# Reshaping a nanobody against a Flavobacteriales PsbP-domain protein

A phenylalanine on one of the target's helices marks this binding site, with leucines and a tyrosine nearby and charged residues around the rim. The target is a PsbP C-terminal domain-containing protein from Flavobacteriales, and the binder is a 126-residue nanobody. Nothing was measured in a lab: every structure and outcome here was computed.

Target sequence: MMKKIILAFALVSGSLFFAQKTGVYDSPNYSINVPKGWKSTNDSDIVNIFPTNEIGAITISEYHDLNLPKEEMKKFILALYKSQDSENKVKENKSKKGYTEYFYEYFDEKEKLFWVTKAFQKEKALYLVTINCGQKFWNGNYMTLFNETFNSFKIKK

Starting nanobody: EVQLVESGGGLVQPGGSLRLSCAASGRTSSIGPMAWFRQAPGQEREFVAGINHDGSLVLYADSVRGRFTNSRDNSKNTLYLQMNSLRAEDTAVYYCAATDSKSVLGFFKPSKYDYWGQGTLVTVSS

Predicted structure:
């Protein structure tokens, strides 16, 4: 039972998805591919991309006019999961394109869900991109599709 | 339901200090994250500082980091903003906000907060 998709990032009835025939979710500030047969939803602040059987999802949150130093960013990422890990478990890399990237993996023992978080900070904008997926699907074909979808995320300018 | 009442605003010279308070009443045991936002004339409401339910996460807008300190006292259901080294660009109406959600997702966005005070005006002028 994969209820975390709904609870994690606001898959609510108030905002309907914007269907795209081309398999690309294209917003003003970023783009990401949507695999064939997957759906996307958009609640003005939060985008979800997921297979129809809802075994997991990719979620994108976008924040503007925000520039967090690394310590605040790492604490924020840990707090998303109420994690007790130390800050050094949140990996930081400076990209060649002027971004700062943060990466964190978390396993929810109770729900048996793997989470991957990437945060991208560029020019006072913060993009939070997460994967969640059930443990039994983590090493299968769905994880390949989740990774390919996740890696297609591209900040425009 | 929760009610929030800000106090402590006023007129101050550049370089001065003010301390804002936000008293929460009503069903305060359900409150998770709290935050300060501000709005200058002709501008959109902007995030100033946020704090999670137990104070273990405190985040600041870049423009105020190092000058402002956000804290909460859950025994008094009160949120505080100590503002030091005030500048003219800090002039705004300051709003206290709170949510029942325990998640920090959306922490920086006004749309995630269920409860808002009426605001307190801070004017920094020589």
């Amino acid at each position: 039972m994969m209820k975390k998709i709904i609870l994690a990032f606001a898959l609510v009835s108030g905002s309907l998805f914007f269907a795209q025939k081309t398999g690309v979710y294209d917003s003003p500030n970023y783009s990401i591919n949507v695999p064939k047969g997957w759906k996307s939803t958009n609640d003005s602040d939060i985008v979800n991309i997921f297979p129809t059987n809802e075994i997991g999802a990719i979620t994108i949150s976008e924040y503007h006019d925000l520039n967090l130093p690394k310590e605040e960013m790492k604490k924020f990422i840990l707090a998303l999961y109420k994690s007790q890990d130390s800050e050094n478990k949140v990996k930081e890399n400076k990209s060649k394109k002027g971004y700062t990237e943060y990466f964190y993996e978390y396993f929810d023992e109770k729900e048996k869900l793997f989470w991957v978080t990437k945060a991208f900070q560029k020019e006072k904008a913060l993009y939070l991109v997460t994967i969640n997926c059930g443990q039994k699907f983590w090493n299968g074909n769905y994880m390949t599709l989740f990774n390919e979808t996740f890696n297609s995320f591209k900040i425009k300018k | 339901e929760v009610q929030l009442v800000e106090s402590g605003g006023g007129l101050v010279q550049p370089g001065g200090s003010l301390r804002l308070s936000c008293a929460a009443s009503g069903r305060t045991s359900s409150i998770g994250p709290m935050a300060w936002f501000r709005q200058a004339p002709g501008q959109e409401r902007e995030f100033v500082a946020g704090i999670n339910h137990d104070g273990s996460l405190v985040l600041y807008a870049d423009s105020v980091r190092g000058r402002f300190t956000n804290s909460r006292d859950n025994s008094k259901n009160t949120l505080y903003l100590q503002m030091n080294s005030l500048r003219a660009e800090d002039t705004a109406v300051y709003y206290c906000a709170a949510t029942d959600s325990k998640s920090v997702l959306g922490f920086f966005k006004p749309s995630k907060y269920d409860y808002w005070g009426q605001g307190t005006l801070v004017t920094v002028s020589s």

Numbering runs sequentially along each chain and follows no antibody scheme. The nanobody's CDR2 lay against the helix bearing the target's Phe76, while CDR3 reached from that helix to the strand bearing Tyr63. All replacements were in the nanobody, and the residues they are said to touch are the target's. Each trial was built on and compared with the baseline, the best design up to that point.

## 1. Leu59→Lys and Leu105→Phe

Leu59 in CDR2 packed against Glu72 and Phe76, and Leu105 in CDR3 against Phe9 and Leu80. Replacing both ranked far worse, with no reliable binding pose. Lysine may have brought charge too near the Phe76 ring, or phenylalanine may have been too bulky.

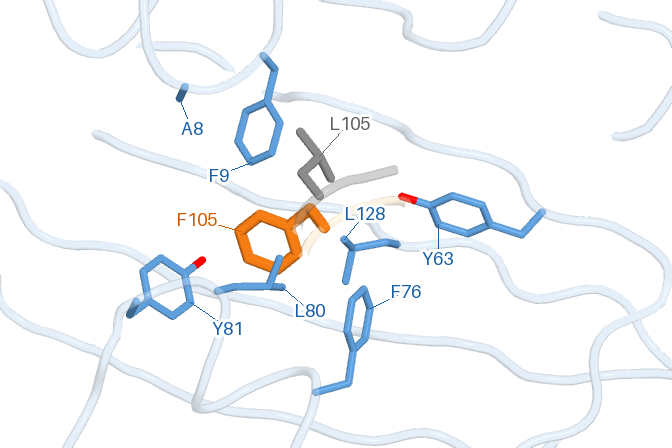
Leu105→Phe overlaid on the earlier pose near Phe9, Tyr63 and Leu80, with the old side chain gray, the new one orange and target residues blue. These views use one predicted model apiece and draw its polar contacts as dashes; only those that persist from model to model count as bonds in the text.

## 2. Phe108→Trp and Lys109→Val

In CDR3, Phe108 nestled among Tyr63, Leu66, Leu68 and Phe76. Lys109 formed a salt bridge with Asp45, hydrogen-bonded to the Glu62 backbone and leaned on Tyr63. The pair was predicted to be very harmful and left the pose uncertain. Tryptophan may overfill that pocket, and valine cannot make lysine's polar contacts.

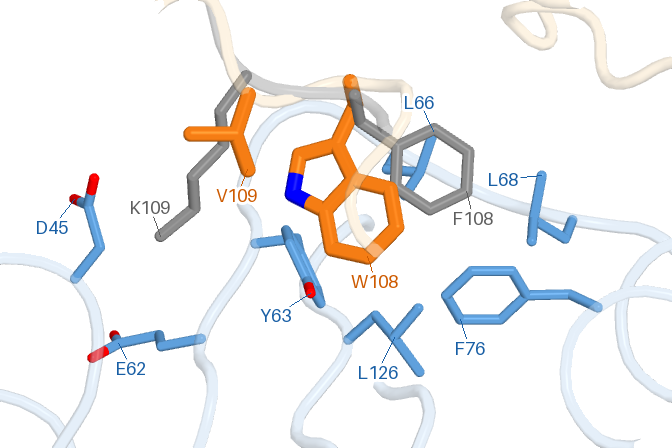
Phe108→Trp and Lys109→Val overlaid on the earlier pose near Asp45, Tyr63 and Phe76.

## 3. Leu59→Arg and Leu105→Met

The leucine on Glu72 and Phe76 became arginine, and the one on Phe9 and Leu80 became methionine. Predicted affinity was much lower, and no dependable pose emerged. Arginine could in principle pair with Glu72, but the compact shape of either leucine may have mattered more.

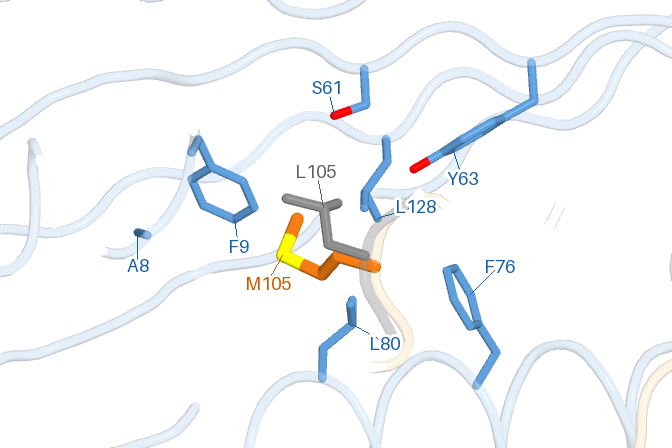
Leu105→Met overlaid on the earlier pose near Phe9, Phe76 and Leu80.

## 4. Leu105→Asp and Phe108→Tyr

Both CDR3 residues had hydrophobic partners: Phe9 and Leu80 for Leu105, and the pocket between Tyr63 and Phe76 for Phe108. The variant ranked far worse and could not be placed with confidence. Burying a carboxylate or hydroxyl without a partner is costly, which might explain the loss.

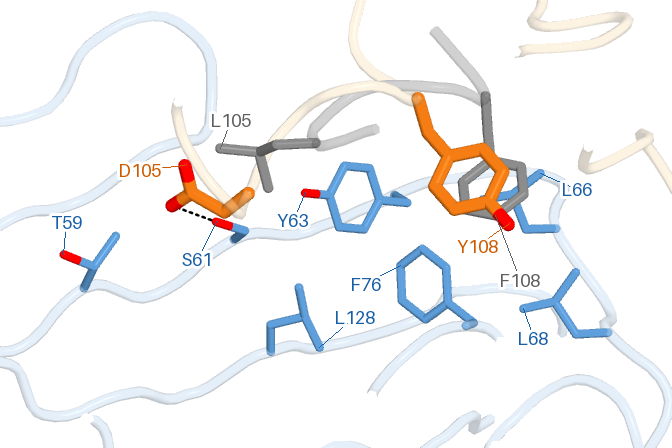
Leu105→Asp and Phe108→Tyr near Ser61, Tyr63 and Phe76.

## 5. Leu59→Gln and Gly106→Thr

Leu59 rested on Glu72 and Phe76, while Gly106 in CDR3 made a backbone hydrogen bond to Tyr63. These replacements were predicted to be severely damaging, and the pose was unresolved. Glutamine is more polar than leucine, and branched threonine may resist a backbone shape that glycine allows.

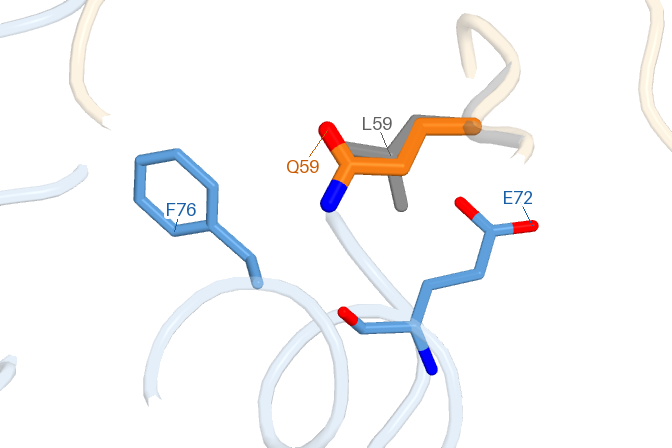
Leu59→Gln overlaid on the earlier pose beside Glu72 and Phe76.

## 6. Leu59→Asn and Phe108→His

Leu59 and Phe108 both touched Phe76, one from CDR2 and one from CDR3. Predicted affinity fell sharply, with no trustworthy pose. Both new side chains are more polar, so the hydrophobic cover over Phe76 was probably weakened.

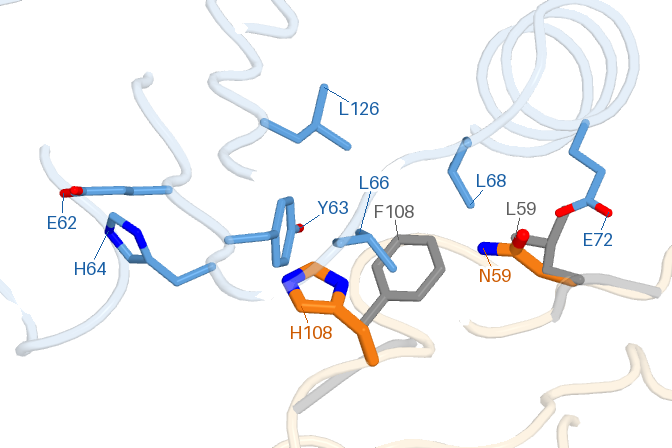
Leu59→Asn and Phe108→His overlaid on the earlier pose near Tyr63, Leu68 and Glu72.

## 7. Lys109→Phe

Only Lys109 changed, the residue that reached Asp45, Glu62 and Tyr63. The replacement was predicted to be harmful, and its pose was uncertain. A ring might still pack on Tyr63, but it offers neither charge nor a hydrogen-bond donor, which this acidic edge appears to prefer.

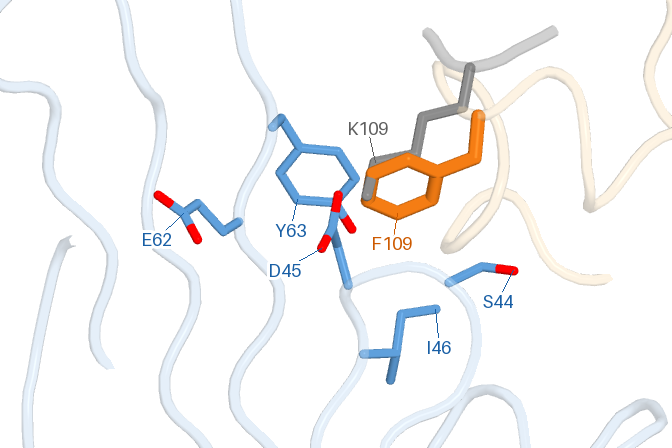
Lys109→Phe near Asp45, Glu62 and Tyr63.

## 8. Gly106→Pro

Gly106, whose backbone bonded to Tyr63, was replaced alone. The design ranked far worse and had no convincing pose. Proline restricts the backbone and removes its amide hydrogen, so the loop probably needed glycine's freedom or small size.

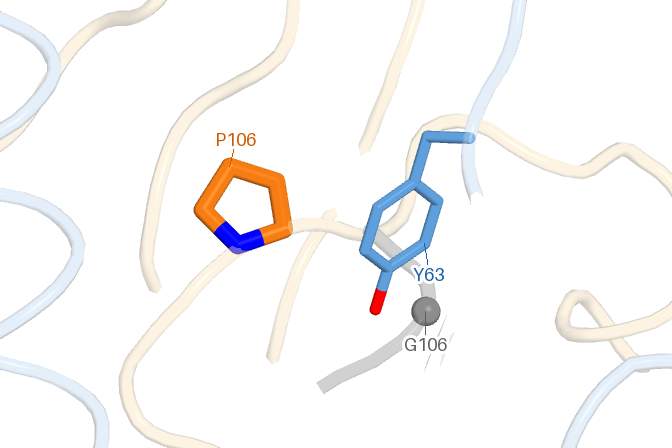
Gly106→Pro overlaid on the earlier pose beside Tyr63.

## 9. Leu57→Ile and Lys109→Asp

Leu57 in CDR2 packed on Lys75 and Phe76, and Lys109 paired with Asp45. The combination was predicted to be highly damaging, leaving no reliable pose. Aspartate would plausibly repel Asp45, though isoleucine's different branching may also have contributed.

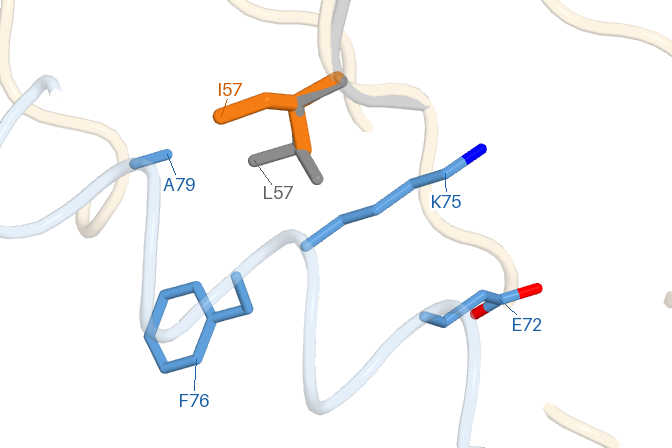
Leu57→Ile overlaid on the earlier pose near Lys75, Phe76 and Ala79.

## 10. Leu59→Tyr and Phe107→Leu

Leu59 sat against Glu72 and Phe76, whereas Phe107 in CDR3 only grazed Phe76. Predicted affinity was far lower, and the pose was again in doubt. Every variant lacking Leu59 had fared badly, suggesting a close fit there, but each also carried a second replacement.

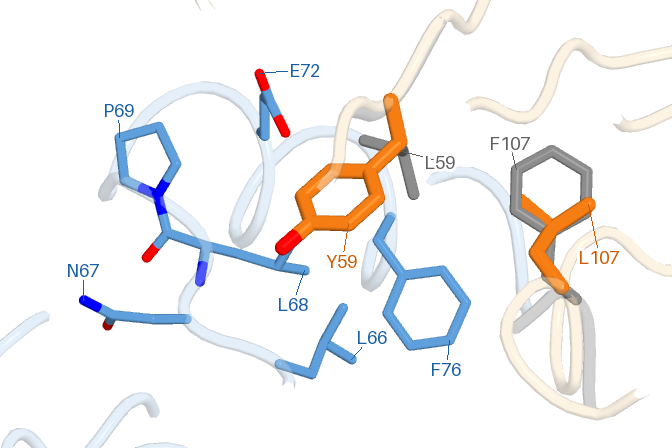
Leu59→Tyr and Phe107→Leu overlaid on the earlier pose near Leu68, Glu72 and Phe76.

## 11. Lys102→Asp and Val104→Leu

In CDR3, Lys102 made faint contact with Lys82, and Val104 packed on Phe76, Ala79 and Leu80. The pair was predicted to be helpful and became the baseline.

Asp102 formed a salt bridge with Lys82. Leu104 packed only on Ala79, and Leu105 lost its packing on Leu80. Turning two like charges into an attracting pair is the likelier source of the gain, although neither replacement was tested alone.

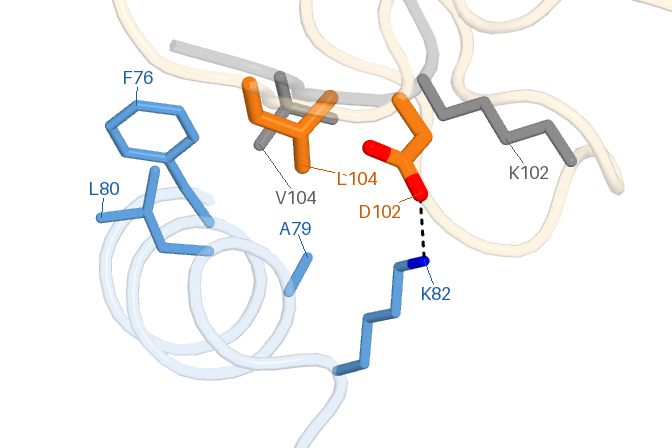
Lys102→Asp and Val104→Leu near Ala79, Leu80 and Lys82.

## 12. Leu104→Val and Leu105→Asn

In this baseline, Leu104 lay on Ala79, and Leu105 only brushed Ser61, Tyr63, Leu80 and Leu128. The variant ranked worse and was dropped.

Val104 regained Phe76 and Leu80, while Asn105 touched Phe9 and hydrogen-bonded to Tyr63. The added contacts do not explain the decline. Asparagine may have been too polar for its surroundings, or leucine may have suited position 104 better.

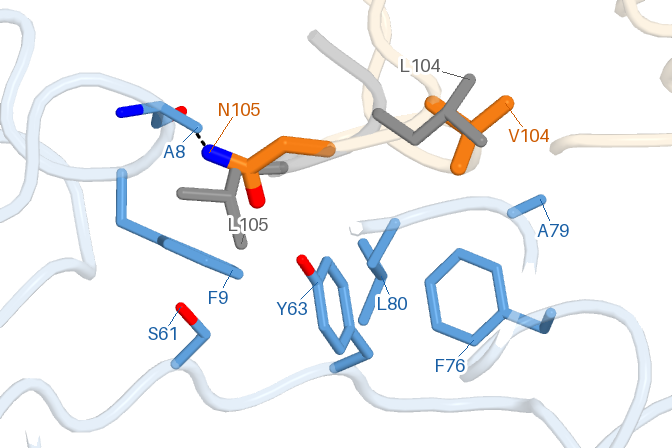
Leu104→Val and Leu105→Asn near Phe9, Tyr63, Phe76 and Leu80.

## 13. Ser103→Lys

Ser103 in CDR3 had no lasting contact with the target. Predicted affinity was higher with lysine, which joined Asp102 and Leu104 in the baseline. Lys103 found no steady partner either, so the contacts leave this gain unexplained.

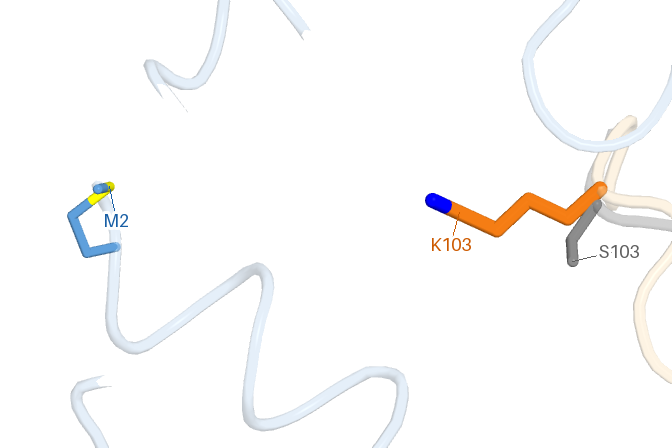
Ser103→Lys with the target's Met2.

## 14. Phe107→Ile and Pro110→Ala

Phe107 now packed on Phe76, while Pro110, also in CDR3, had no consistent target contact. The replacements were predicted to be advantageous, and both were carried forward.

Ile107 only skimmed Phe76, and Ala110 had no steady partner. Elsewhere, Leu105 regained Leu80 and made a backbone hydrogen bond to Tyr63, while Gly106 lost its own. Lys109 gained packing on Ser44. A smaller side chain, a freer backbone or both may have let the loop settle differently.

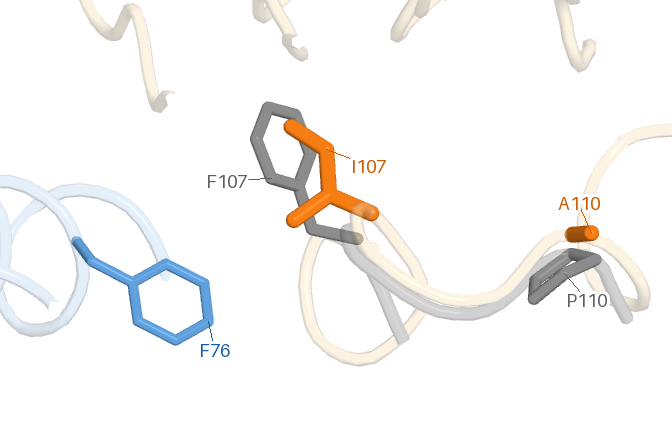
Phe107→Ile and Pro110→Ala with the target's Phe76.

## 15. Leu104→Phe and Leu105→Tyr

Leu104 touched Ala79, and Leu105 packed on Ile46 and Leu80 while its backbone bonded to Tyr63. The variant ranked far worse, without a credible pose, and the baseline stood. Two adjacent rings may have been more than this space could hold.

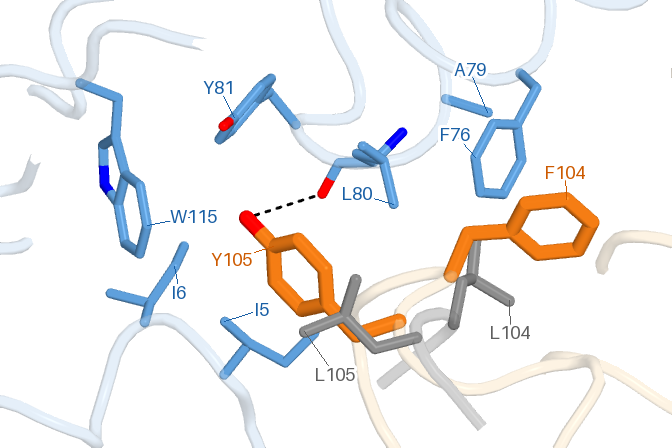
Leu104→Phe and Leu105→Tyr near Phe76, Ala79 and Leu80.

## What the predictions favor

The best design came from trial 14 and carried Lys102→Asp, Ser103→Lys, Val104→Leu, Phe107→Ile and Pro110→Ala. It ranked far better than the start, with a confidently predicted interface.

Final nanobody: EVQLVESGGGLVQPGGSLRLSCAASGRTSSIGPMAWFRQAPGQEREFVAGINHDGSLVLYADSVRGRFTNSRDNSKNTLYLQMNSLRAEDTAVYYCAATDSDKLLGIFKASKYDYWGQGTLVTVSS

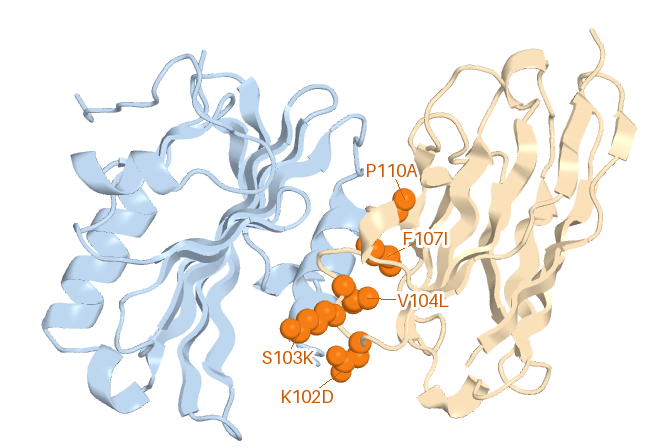
The whole final complex, with the target pale blue, the nanobody pale orange and side chains that differ from the start as orange spheres.

The predictions favor a hydrophobic center. The nanobody's Leu57, Leu59 and Phe108 covered the target's Phe76, Leu104 met Ala79, and Leu105 met Ile46 and Leu80. Larger or more polar residues at nanobody positions 59, 105 and 108 fared poorly, as did methionine at 105, though always in paired replacements.

At the rim, the predictions favor complementary charges and hydrogen bonds. The nanobody's Asp102 paired with the target's Lys82, Lys112 with Asp43, and framework Arg65 with Glu72, which also bonded to the nanobody's Tyr60 backbone. Lys109 no longer paired with the target's Asp45, but hydrogen-bonded to the backbones of Ser44 and Glu62.

The clearest replacements to avoid are proline for the nanobody's Gly106 and phenylalanine for its Lys109, each predicted to be harmful on its own. The modelled gains came from keeping the hydrophobic anchors and adjusting the CDR3 residues around them.